The binder covers a surface of bacterial translation initiation factor IF-3 made of short strands and the loops beside them, where nonpolar side chains lie among charged ones. It is a helical minibinder of 93 residues.

Target sequence: MGKYYRLNERIQAAKLLVIDASDGPLGELTKEEALAKAKMKGLDLVEIAPNANPPVAKILDFQKFKYDENKKEQAAKKHAKSVEVKELWLSPRIADHDLETRLKRAEEFLAEGNKILFRVKFRGREMAHQEFGYQLLDKVVASLKDKAAIEREPKMEGRSLTIILGKSKGGHSEKTEKIQA

Starting binder sequence: PTVEEYVDMTEEELREYLRENAGEFGMFASKEQAVEVLEDLLEAVLEKKSVAYFNALIDLFEEAMEYYKGDEEFVAELSQRQADAIRRFEAAQ

The predicted pose of the binder on its target:
């Protein structure tokens, strides 16, 4: 059913960094203080980051939280069935294996009737080497040539270089066999 | 998106964007990208001073920790970064 959480009296830490959905951070509190605040609001105390020091806990309605988690999971599954533009992120220096994984995913999205937005996100010094992003997108387009066509040409948008690909019309079978290598 | 683009979103737009783009093919494509996204969103949260944005950031940390759960060292780093973000938002209030 999902992730297990320590709730209320089951929390073992004596001190917690506490946040509230409505009020934001409440600071570092003892477990007893945090429980009292949660009880005053008729809510639960949930340990969300046990590995922090002190652990992070959140005051929320746990039944609603679980319900919302289930709704998000179901919506994500149904969302994959609709025709839409699917985003795939790349780094300018993405390893070949990771790139292959994303290309396989793109092929699956295209077969389902979706369009693909590839986003190459540059960080810091990478902005000085935008040619790596363009070269990467050239490789992506070449790899998908028999299955995809450019719908929107590569364009820098802030710190991202993006391209939109749609499903190609047929008729490329003989040439595309050499490109897939 | 840039920090500025995050700031311009409504809460609903931000949450939908994060939902659509979290995971292997987006924000969590690498540990470096995950940290960069979390840091960029934190700057947007601090600029906007919105509890709703802060909550979205905290939730994204939780999603990252679940995604990387097999890497205990990185999960511990994410947990500490989340705690640090909480303290920074509290101080900015």
């Amino acid at each position: 059913m999902g992730k297990y959480y320590r709730l209320n009296e089951r929390i073992q830490a004596a001190k917690l960094l506490v946040i509230d959905a409505s009020d934001g951070p409440l600071g570092e509190l003892t477990k007893e203080e945090a429980l009292a605040k949660a009880k005053m609001k008729g809510l639960d105390l949930v340990e969300i980051a046990p590995n922090a020091n002190p652990p992070v806990a959140k005051i929320l309605d746990f039944q609603k939280f679980k319900y919302d988690e289930n709704k998000k999971e179901q919506a994500a599954k149904k969302h994959a069935k609709s025709v839409e533009v699917k985003e795939l992120w790349l780094s300018p220096r993405i390893a070949d294996h990771d790139l292959e994984t994303r290309l396989k995913r793109a092929e699956e999205f295209l077969a389902e009737g979706n369009k693909i937005l590839f986003r190459v996100k540059f960080r810091g010094r990478e902005m000085a080497h935008q040619e790596f992003g363009y070269q990467l997108l050239d490789k992506v387009v070449a790899s998908l040539k028999d299955k995809a066509a450019i719908e929107r040409e590569p364009k820098m948008e802030g710190r991202s270089l993006t391209i939109i690909l749609g499903k190609s019309k047929g008729g490329h079978s003989e040439k595309t066999e050499k490109i897939q290598a | 998106p840039t920090v500025e683009e995050y700031v311009d979103m409504t809460e609903e737009e931000l949450r939908e964007y994060l939902r659509e783009n979290a995971g292997e093919f987006g924000m969590f494509a690498s540990k470096e990208q995950a940290v960069e996204v979390l840091e960029d969103l934190l700057e947007a949260v601090l600029e906007k001073k919105s509890v709703a944005y802060f909550n979205a950031l905290i939730d994204l940390f939780e999603e990252a920790m679940e995604y990387y759960k097999g890497d205990e060292e990185f999960v511990a780093e994410l947990s500490q970064r989340q705690a640090d973000a909480i303290r920074r938002f509290e101080a900015a209030q």

All structures and binding outcomes described here come from computation, and none has been measured. Each design is compared with the parent sequence, meaning the best one so far, and its mutations are carried forward only if it ranks higher.

The first design changes alanine 83 to glycine, in the binder's fifth helix, and ranks lower. Ala83 only grazes Leu17, Ala52 and Val56 of the target, yet with glycine the binder cannot be placed reliably. Glycine removes a methyl group and makes the backbone more flexible, so the cost may lie in a less stable helix.

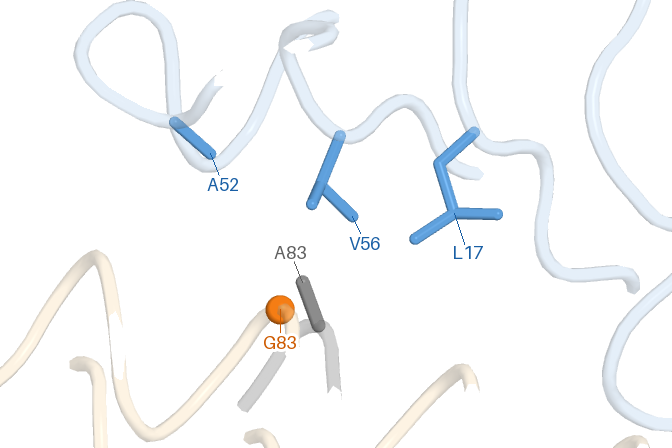
Alanine 83 to glycine, with the old side chain in gray, the new residue in orange, and target residues Leu17, Ala52 and Val56 in blue. These views use one predicted model apiece and draw its polar contacts as dashes; the description keeps to bonds found in a majority of the models.

Changing phenylalanine 25 to tyrosine together with glutamine 33 to aspartate comes out behind in the prediction. From a binder loop, Phe25 rests against the target's Leu88, Thr101, Arg102 and Arg105 and shares a backbone hydrogen bond with Trp89. Binder Gln33, in the third helix, lies against that same tryptophan. The variant gives no trustworthy arrangement of the complex, and the effects of the added hydroxyl and the added charge cannot be separated.

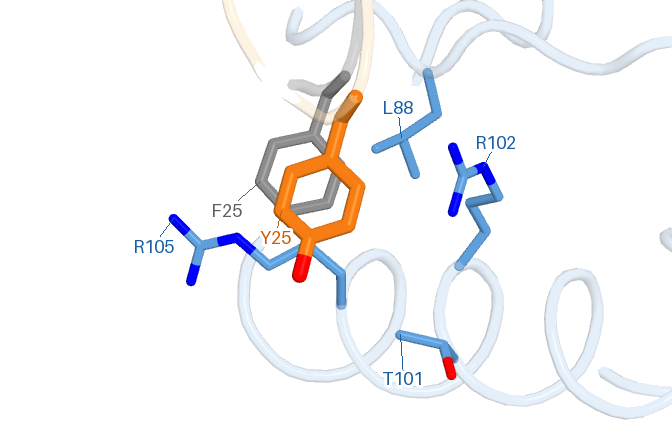
Phenylalanine 25 to tyrosine, beside target residues Leu88, Thr101, Arg102 and Arg105.

Phenylalanine 25 to asparagine, paired with aspartate 40 to proline, ranks higher. The small, polar Asn25 gives up the contacts of the ring and just brushes the target's Glu87 and Arg105. In the third helix, Pro40 loses the aspartate's salt bridge to target Lys121 and finds no lasting partner. Binder Tyr17 also loses its hydrogen bond to target Glu87. These losses do not explain the improvement, but both mutations enter the parent sequence.

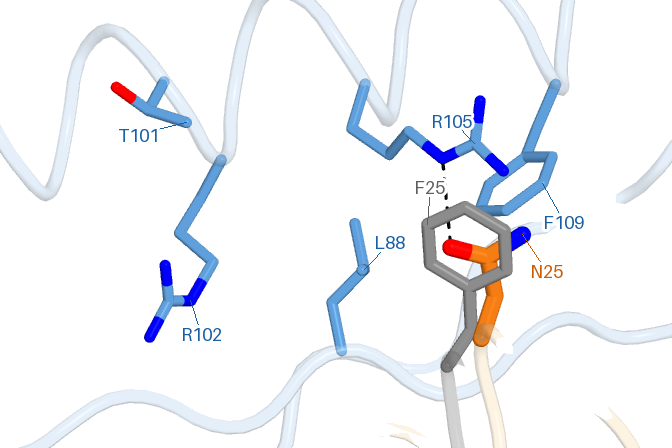
Phenylalanine 25 to asparagine, with the target's Leu88, Thr101, Arg102, Arg105 and Phe109.

In the fifth helix, phenylalanine 89 to aspartate is expected to reduce affinity. Phe89 lies against target Pro25, a common pairing of an aromatic face with a proline ring. Aspartate hardly reaches the proline, the binder shifts, and binder Ile86 loses its own contact with Pro25. This target loop appears to prefer a nonpolar cover.

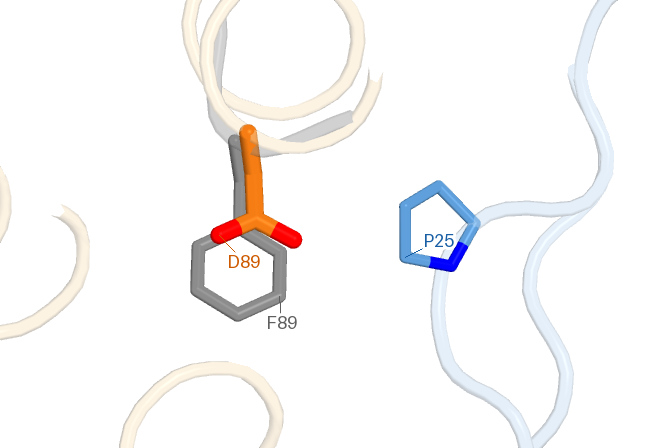
Phenylalanine 89 to aspartate, next to target Pro25.

The next design combines glutamine 33 to tyrosine with glutamine 80 to serine, and it ranks worse. In the parent sequence, Gln33 touches target Trp89, while Gln80 in the fifth helix forms a hydrogen bond to the backbone of target Asn53. Neither replacement keeps a consistent contact, and the binder moves. Serine may be too short to span the gap, though either mutation could be responsible.

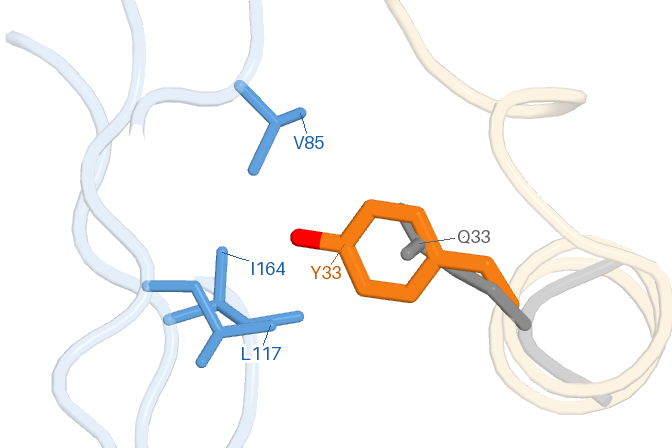
Glutamine 33 to tyrosine, with the old binder overlaid on the new pose near target Val85, Leu117 and Ile164.

On its own, glutamine 33 to methionine also ranks lower. Methionine sits against target Trp89 just as glutamine does, so the contacts offer no clear reason. A more hydrophobic side chain beside an aromatic ring is not automatically an advantage.

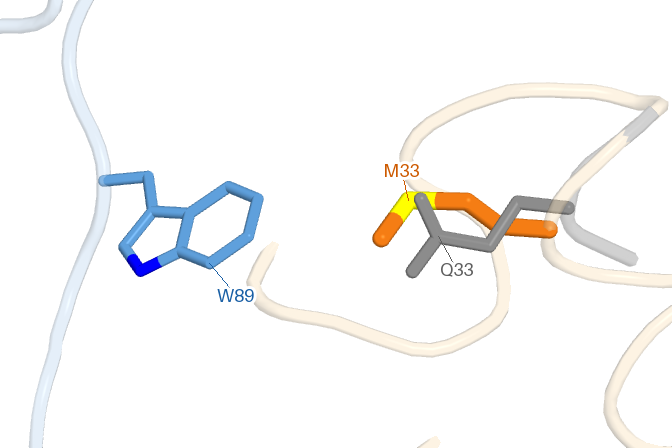
Glutamine 33 to methionine beside target Trp89, with the old binder overlaid on the new pose.

Glutamine 82 to methionine, in the fifth helix, comes out ahead in the prediction. Gln82 only skims the target's Ile48, Ala49 and Val56, whereas Met82 settles against Ile48 and Val56. A flexible nonpolar chain probably suits these branched strand residues better than an amide, which needs hydrogen bonding partners. Binder Glu62 also gains a salt bridge to target Lys58. Met82 joins the parent sequence.

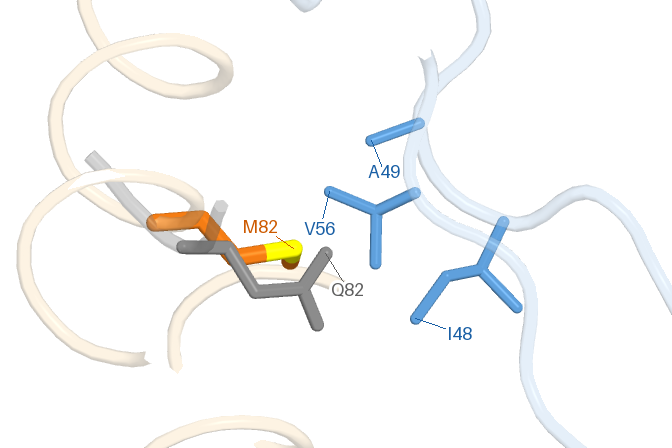
Glutamine 82 to methionine, with target residues Ile48, Ala49 and Val56.

A turn earlier in that helix, serine 79 to glutamate leaves the ranking about the same. Ser79 meets Asn51 and Ala52 in a target loop. With the binder repositioned, Glu79 meets Ala49 and Asn51 and forms hydrogen bonds to both the backbone and the side chain of Asn51. These bonds may only repay the cost of taking a charged group away from water. Serine stays.

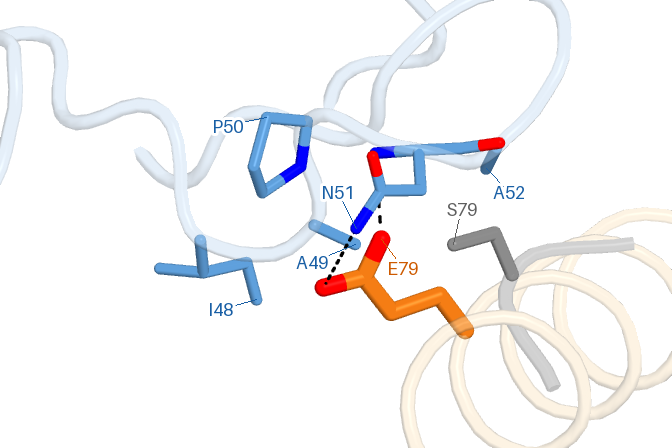
Serine 79 to glutamate, along the target stretch from Ile48 to Ala52.

With methionine 82 to tyrosine, the design ranks far worse. Tyr82 still contacts the target's Ile48 and Val56 and adds Ala49, but the binder changes position. A likely reading is that a rigid ring with a polar tip cannot fit where methionine bends into place, even though it touches more of the target.

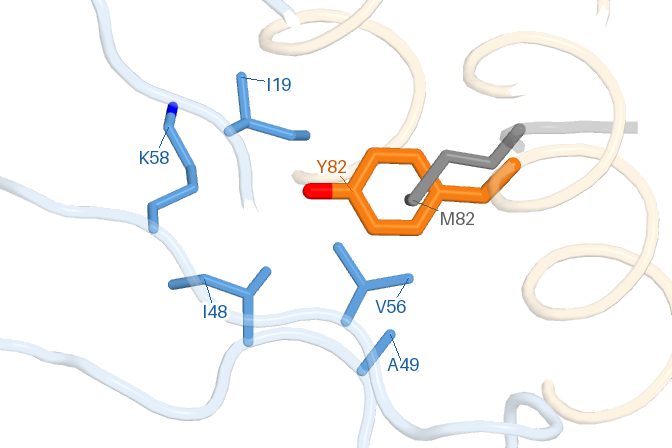
Methionine 82 to tyrosine, among target residues Ile19, Ile48, Ala49, Val56 and Lys58.

Two neighboring mutations in the fourth helix, phenylalanine 54 to tyrosine and asparagine 55 to isoleucine, come out far behind in the prediction. Phe54 covers the target's Ile19, Gly24 and Pro25, and tyrosine lets go of Ile19. Asn55 forms a hydrogen bond to the backbone of target Ala21, which an isoleucine side chain cannot do, and Ile55 scarcely meets that residue. As the binder shifts, its Ile86 leaves target Pro25, while its Glu90 gains a hydrogen bond to the backbone of target Gly27. Lost packing and the lost bond to Ala21 are both plausible causes.

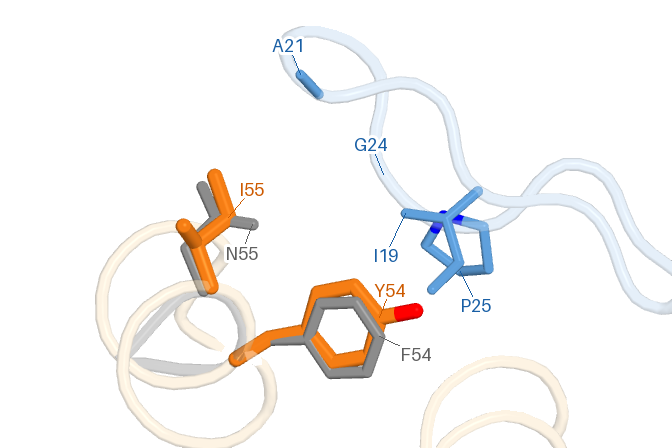
Phenylalanine 54 to tyrosine and asparagine 55 to isoleucine, with the old binder overlaid on the new pose by target Ile19, Ala21, Gly24 and Pro25.

Glutamine 33 to phenylalanine, together with glutamate 62 to methionine, is expected to enhance affinity. By now binder position 33 has no persistent contact with the target, with either side chain. In the fourth helix, Glu62 leans on target Ile48 and pairs with Lys58. Met62 gives up that salt bridge, keeps Ile48 and reaches target Phe65 as the binder adjusts its position. Wider nonpolar packing around Ile48 is a reasonable explanation, although neither mutation is tested alone. Both pass into the parent sequence.

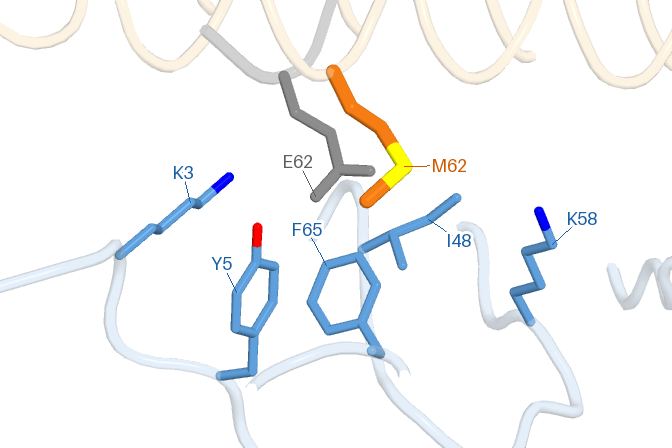
Glutamate 62 to methionine, with target residues Lys3, Tyr5, Ile48, Lys58 and Phe65.

In this new background, serine 79 to glutamate again ranks about level. Glu79 trades target Ala52 for Ala49 and bonds to Asn51 as before, now adding a salt bridge to target Lys3. However, binder Glu66 ends up near the target's Glu69 and Glu73, and repulsion among these acids may offset any gain. The mutation is not kept.

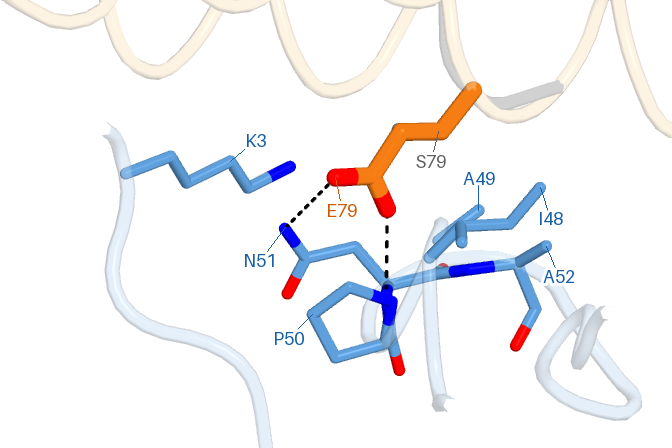
Serine 79 to glutamate, with the old binder overlaid on the new pose near target Lys3 and Ile48 through Ala52.

Asparagine 25 to aspartate makes little difference to the prediction. Asn25 has only glancing contact with the target's Lys86 and Glu87, and Asp25 has none that lasts. This binder loop position seems to contribute little at this stage, and asparagine remains.

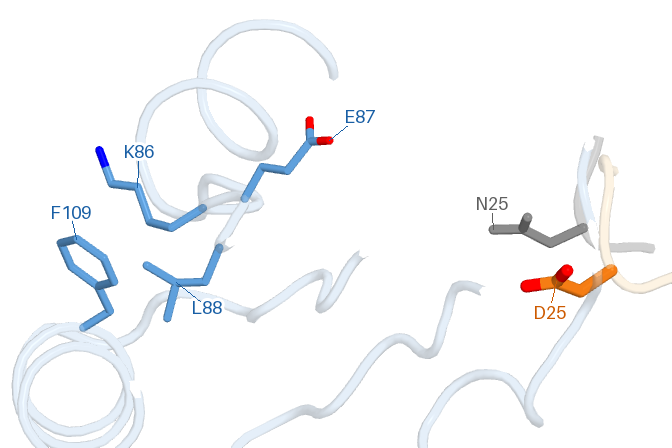
Asparagine 25 to aspartate, with the target's Lys86, Glu87, Leu88 and Phe109.

A design carrying methionine 62 to valine and glutamate 66 to isoleucine roughly ties with the parent sequence. The binder shifts, but Val62 retains the contacts with target Ile48 and Phe65. One turn along the fourth helix, position 66 moves from target Lys3 to Glu69. The result suggests that a smaller nonpolar residue can serve at position 62, at least alongside Ile66. Neither mutation is carried forward.

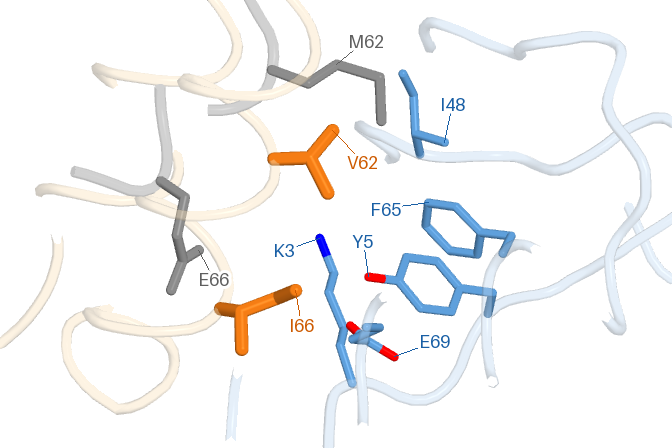
Methionine 62 to valine and glutamate 66 to isoleucine, with target Lys3, Tyr5, Ile48, Phe65 and Glu69.

Back in the fifth helix, isoleucine 86 to tyrosine ranks lower. Ile86 nestles among the target's Leu17, Ile19, Pro25 and Val56. Tyrosine loses Val56, extends to Val18 and Gly27, and forms hydrogen bonds to the backbone of Val18, Leu26 and Gly27. Some packing is gained elsewhere, but binder Phe54 loses target Gly24, binder Ser79 loses target Ala52, and the salt bridge from binder Arg87 to target Glu28 breaks. Binder Glu66 also approaches the like charge of target Glu69. The larger ring seems to win its bonds at the expense of the surrounding fit.

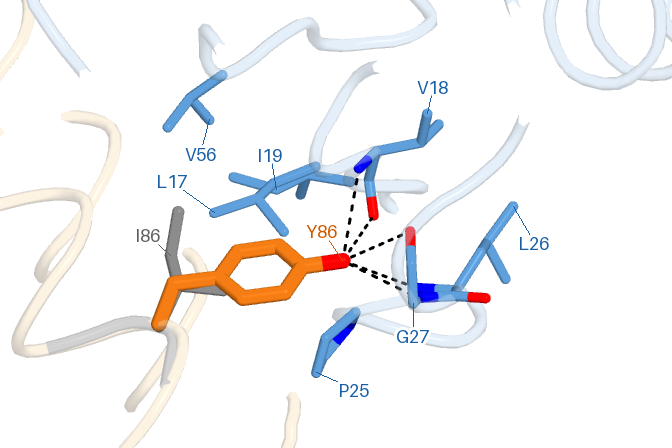
Isoleucine 86 to tyrosine, with the old binder overlaid on the new pose among target Leu17, Val18, Ile19, Pro25, Leu26, Gly27 and Val56.

Isoleucine 58 to phenylalanine, combined with arginine 87 to leucine, is expected to reduce affinity sharply. In the fourth helix, Ile58 touches target Ile19, and phenylalanine extends this to the target's Ile48 and Lys58. In the fifth, Leu87 keeps the arginine's contact with target Leu17 but cannot pair with Glu28. Binder Asp59 also loses its salt bridge to target Lys58, and binder Phe54 and Asn55 lose their packing against target Gly24 and Ala21, respectively. Crowding by the ring, the missing charge pairs, or both could account for the drop.

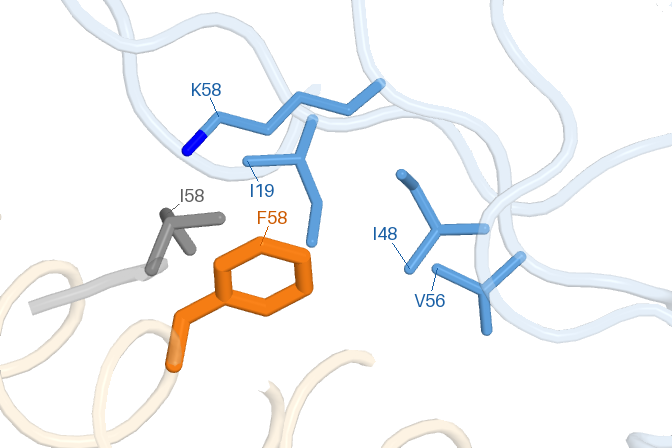
Isoleucine 58 to phenylalanine, with target residues Ile19, Ile48, Val56 and Lys58.

The best design overall carries phenylalanine 25 to asparagine, glutamine 33 to phenylalanine, aspartate 40 to proline, glutamate 62 to methionine and glutamine 82 to methionine. It ranks far better than the starting sequence, and its interface is predicted with confidence.

Final binder sequence: PTVEEYVDMTEEELREYLRENAGENGMFASKEFAVEVLEPLLEAVLEKKSVAYFNALIDLFMEAMEYYKGDEEFVAELSQRMADAIRRFEAAQ

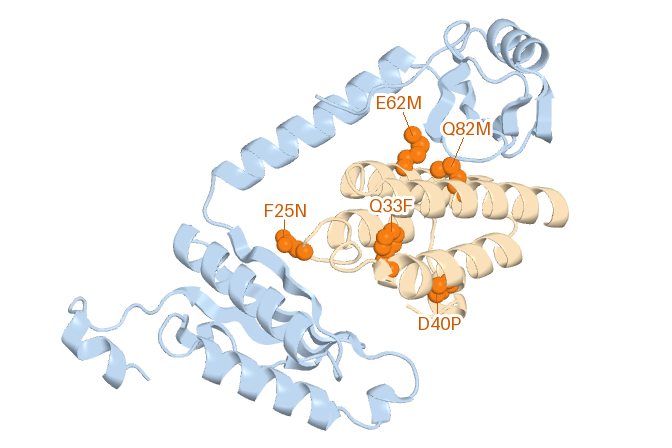
The whole final complex, with the target in pale blue, the binder in pale orange, and side chains that differ from the start as orange spheres.

Against this target, the predictions favor an interface carried by the binder's fourth and fifth helices. Its center is nonpolar. Binder Phe54, Ile58 and Ile86 gather around target Ile19, and binder Phe54, Ile86 and Phe89 cover target Pro25. Around target Ile48, the preferred binder residues are a flexible methionine at 82, the only mutation shown to help on its own, and a nonpolar side chain at 62 that also reaches target Phe65.

Polar contacts border this center in the favored design: binder Asn55 bonds to the backbone of target Ala21, and binder Asp59, Glu63 and Arg87 pair with target Lys58, Lys72 and Glu28, respectively. The starting contacts around target Trp89 are absent from the final interface, and extra hydrogen bonds from binder position 79 bring no clear benefit.

The predictions disfavor glycine at binder position 83, aspartate at 89, and tyrosine at 82 or 86. They also strongly disfavor the paired changes tried at 54 and 55 and at 58 and 87. On this surface, they reward nonpolar side chains that fit the available space over larger rings that add contacts while disturbing their neighbors.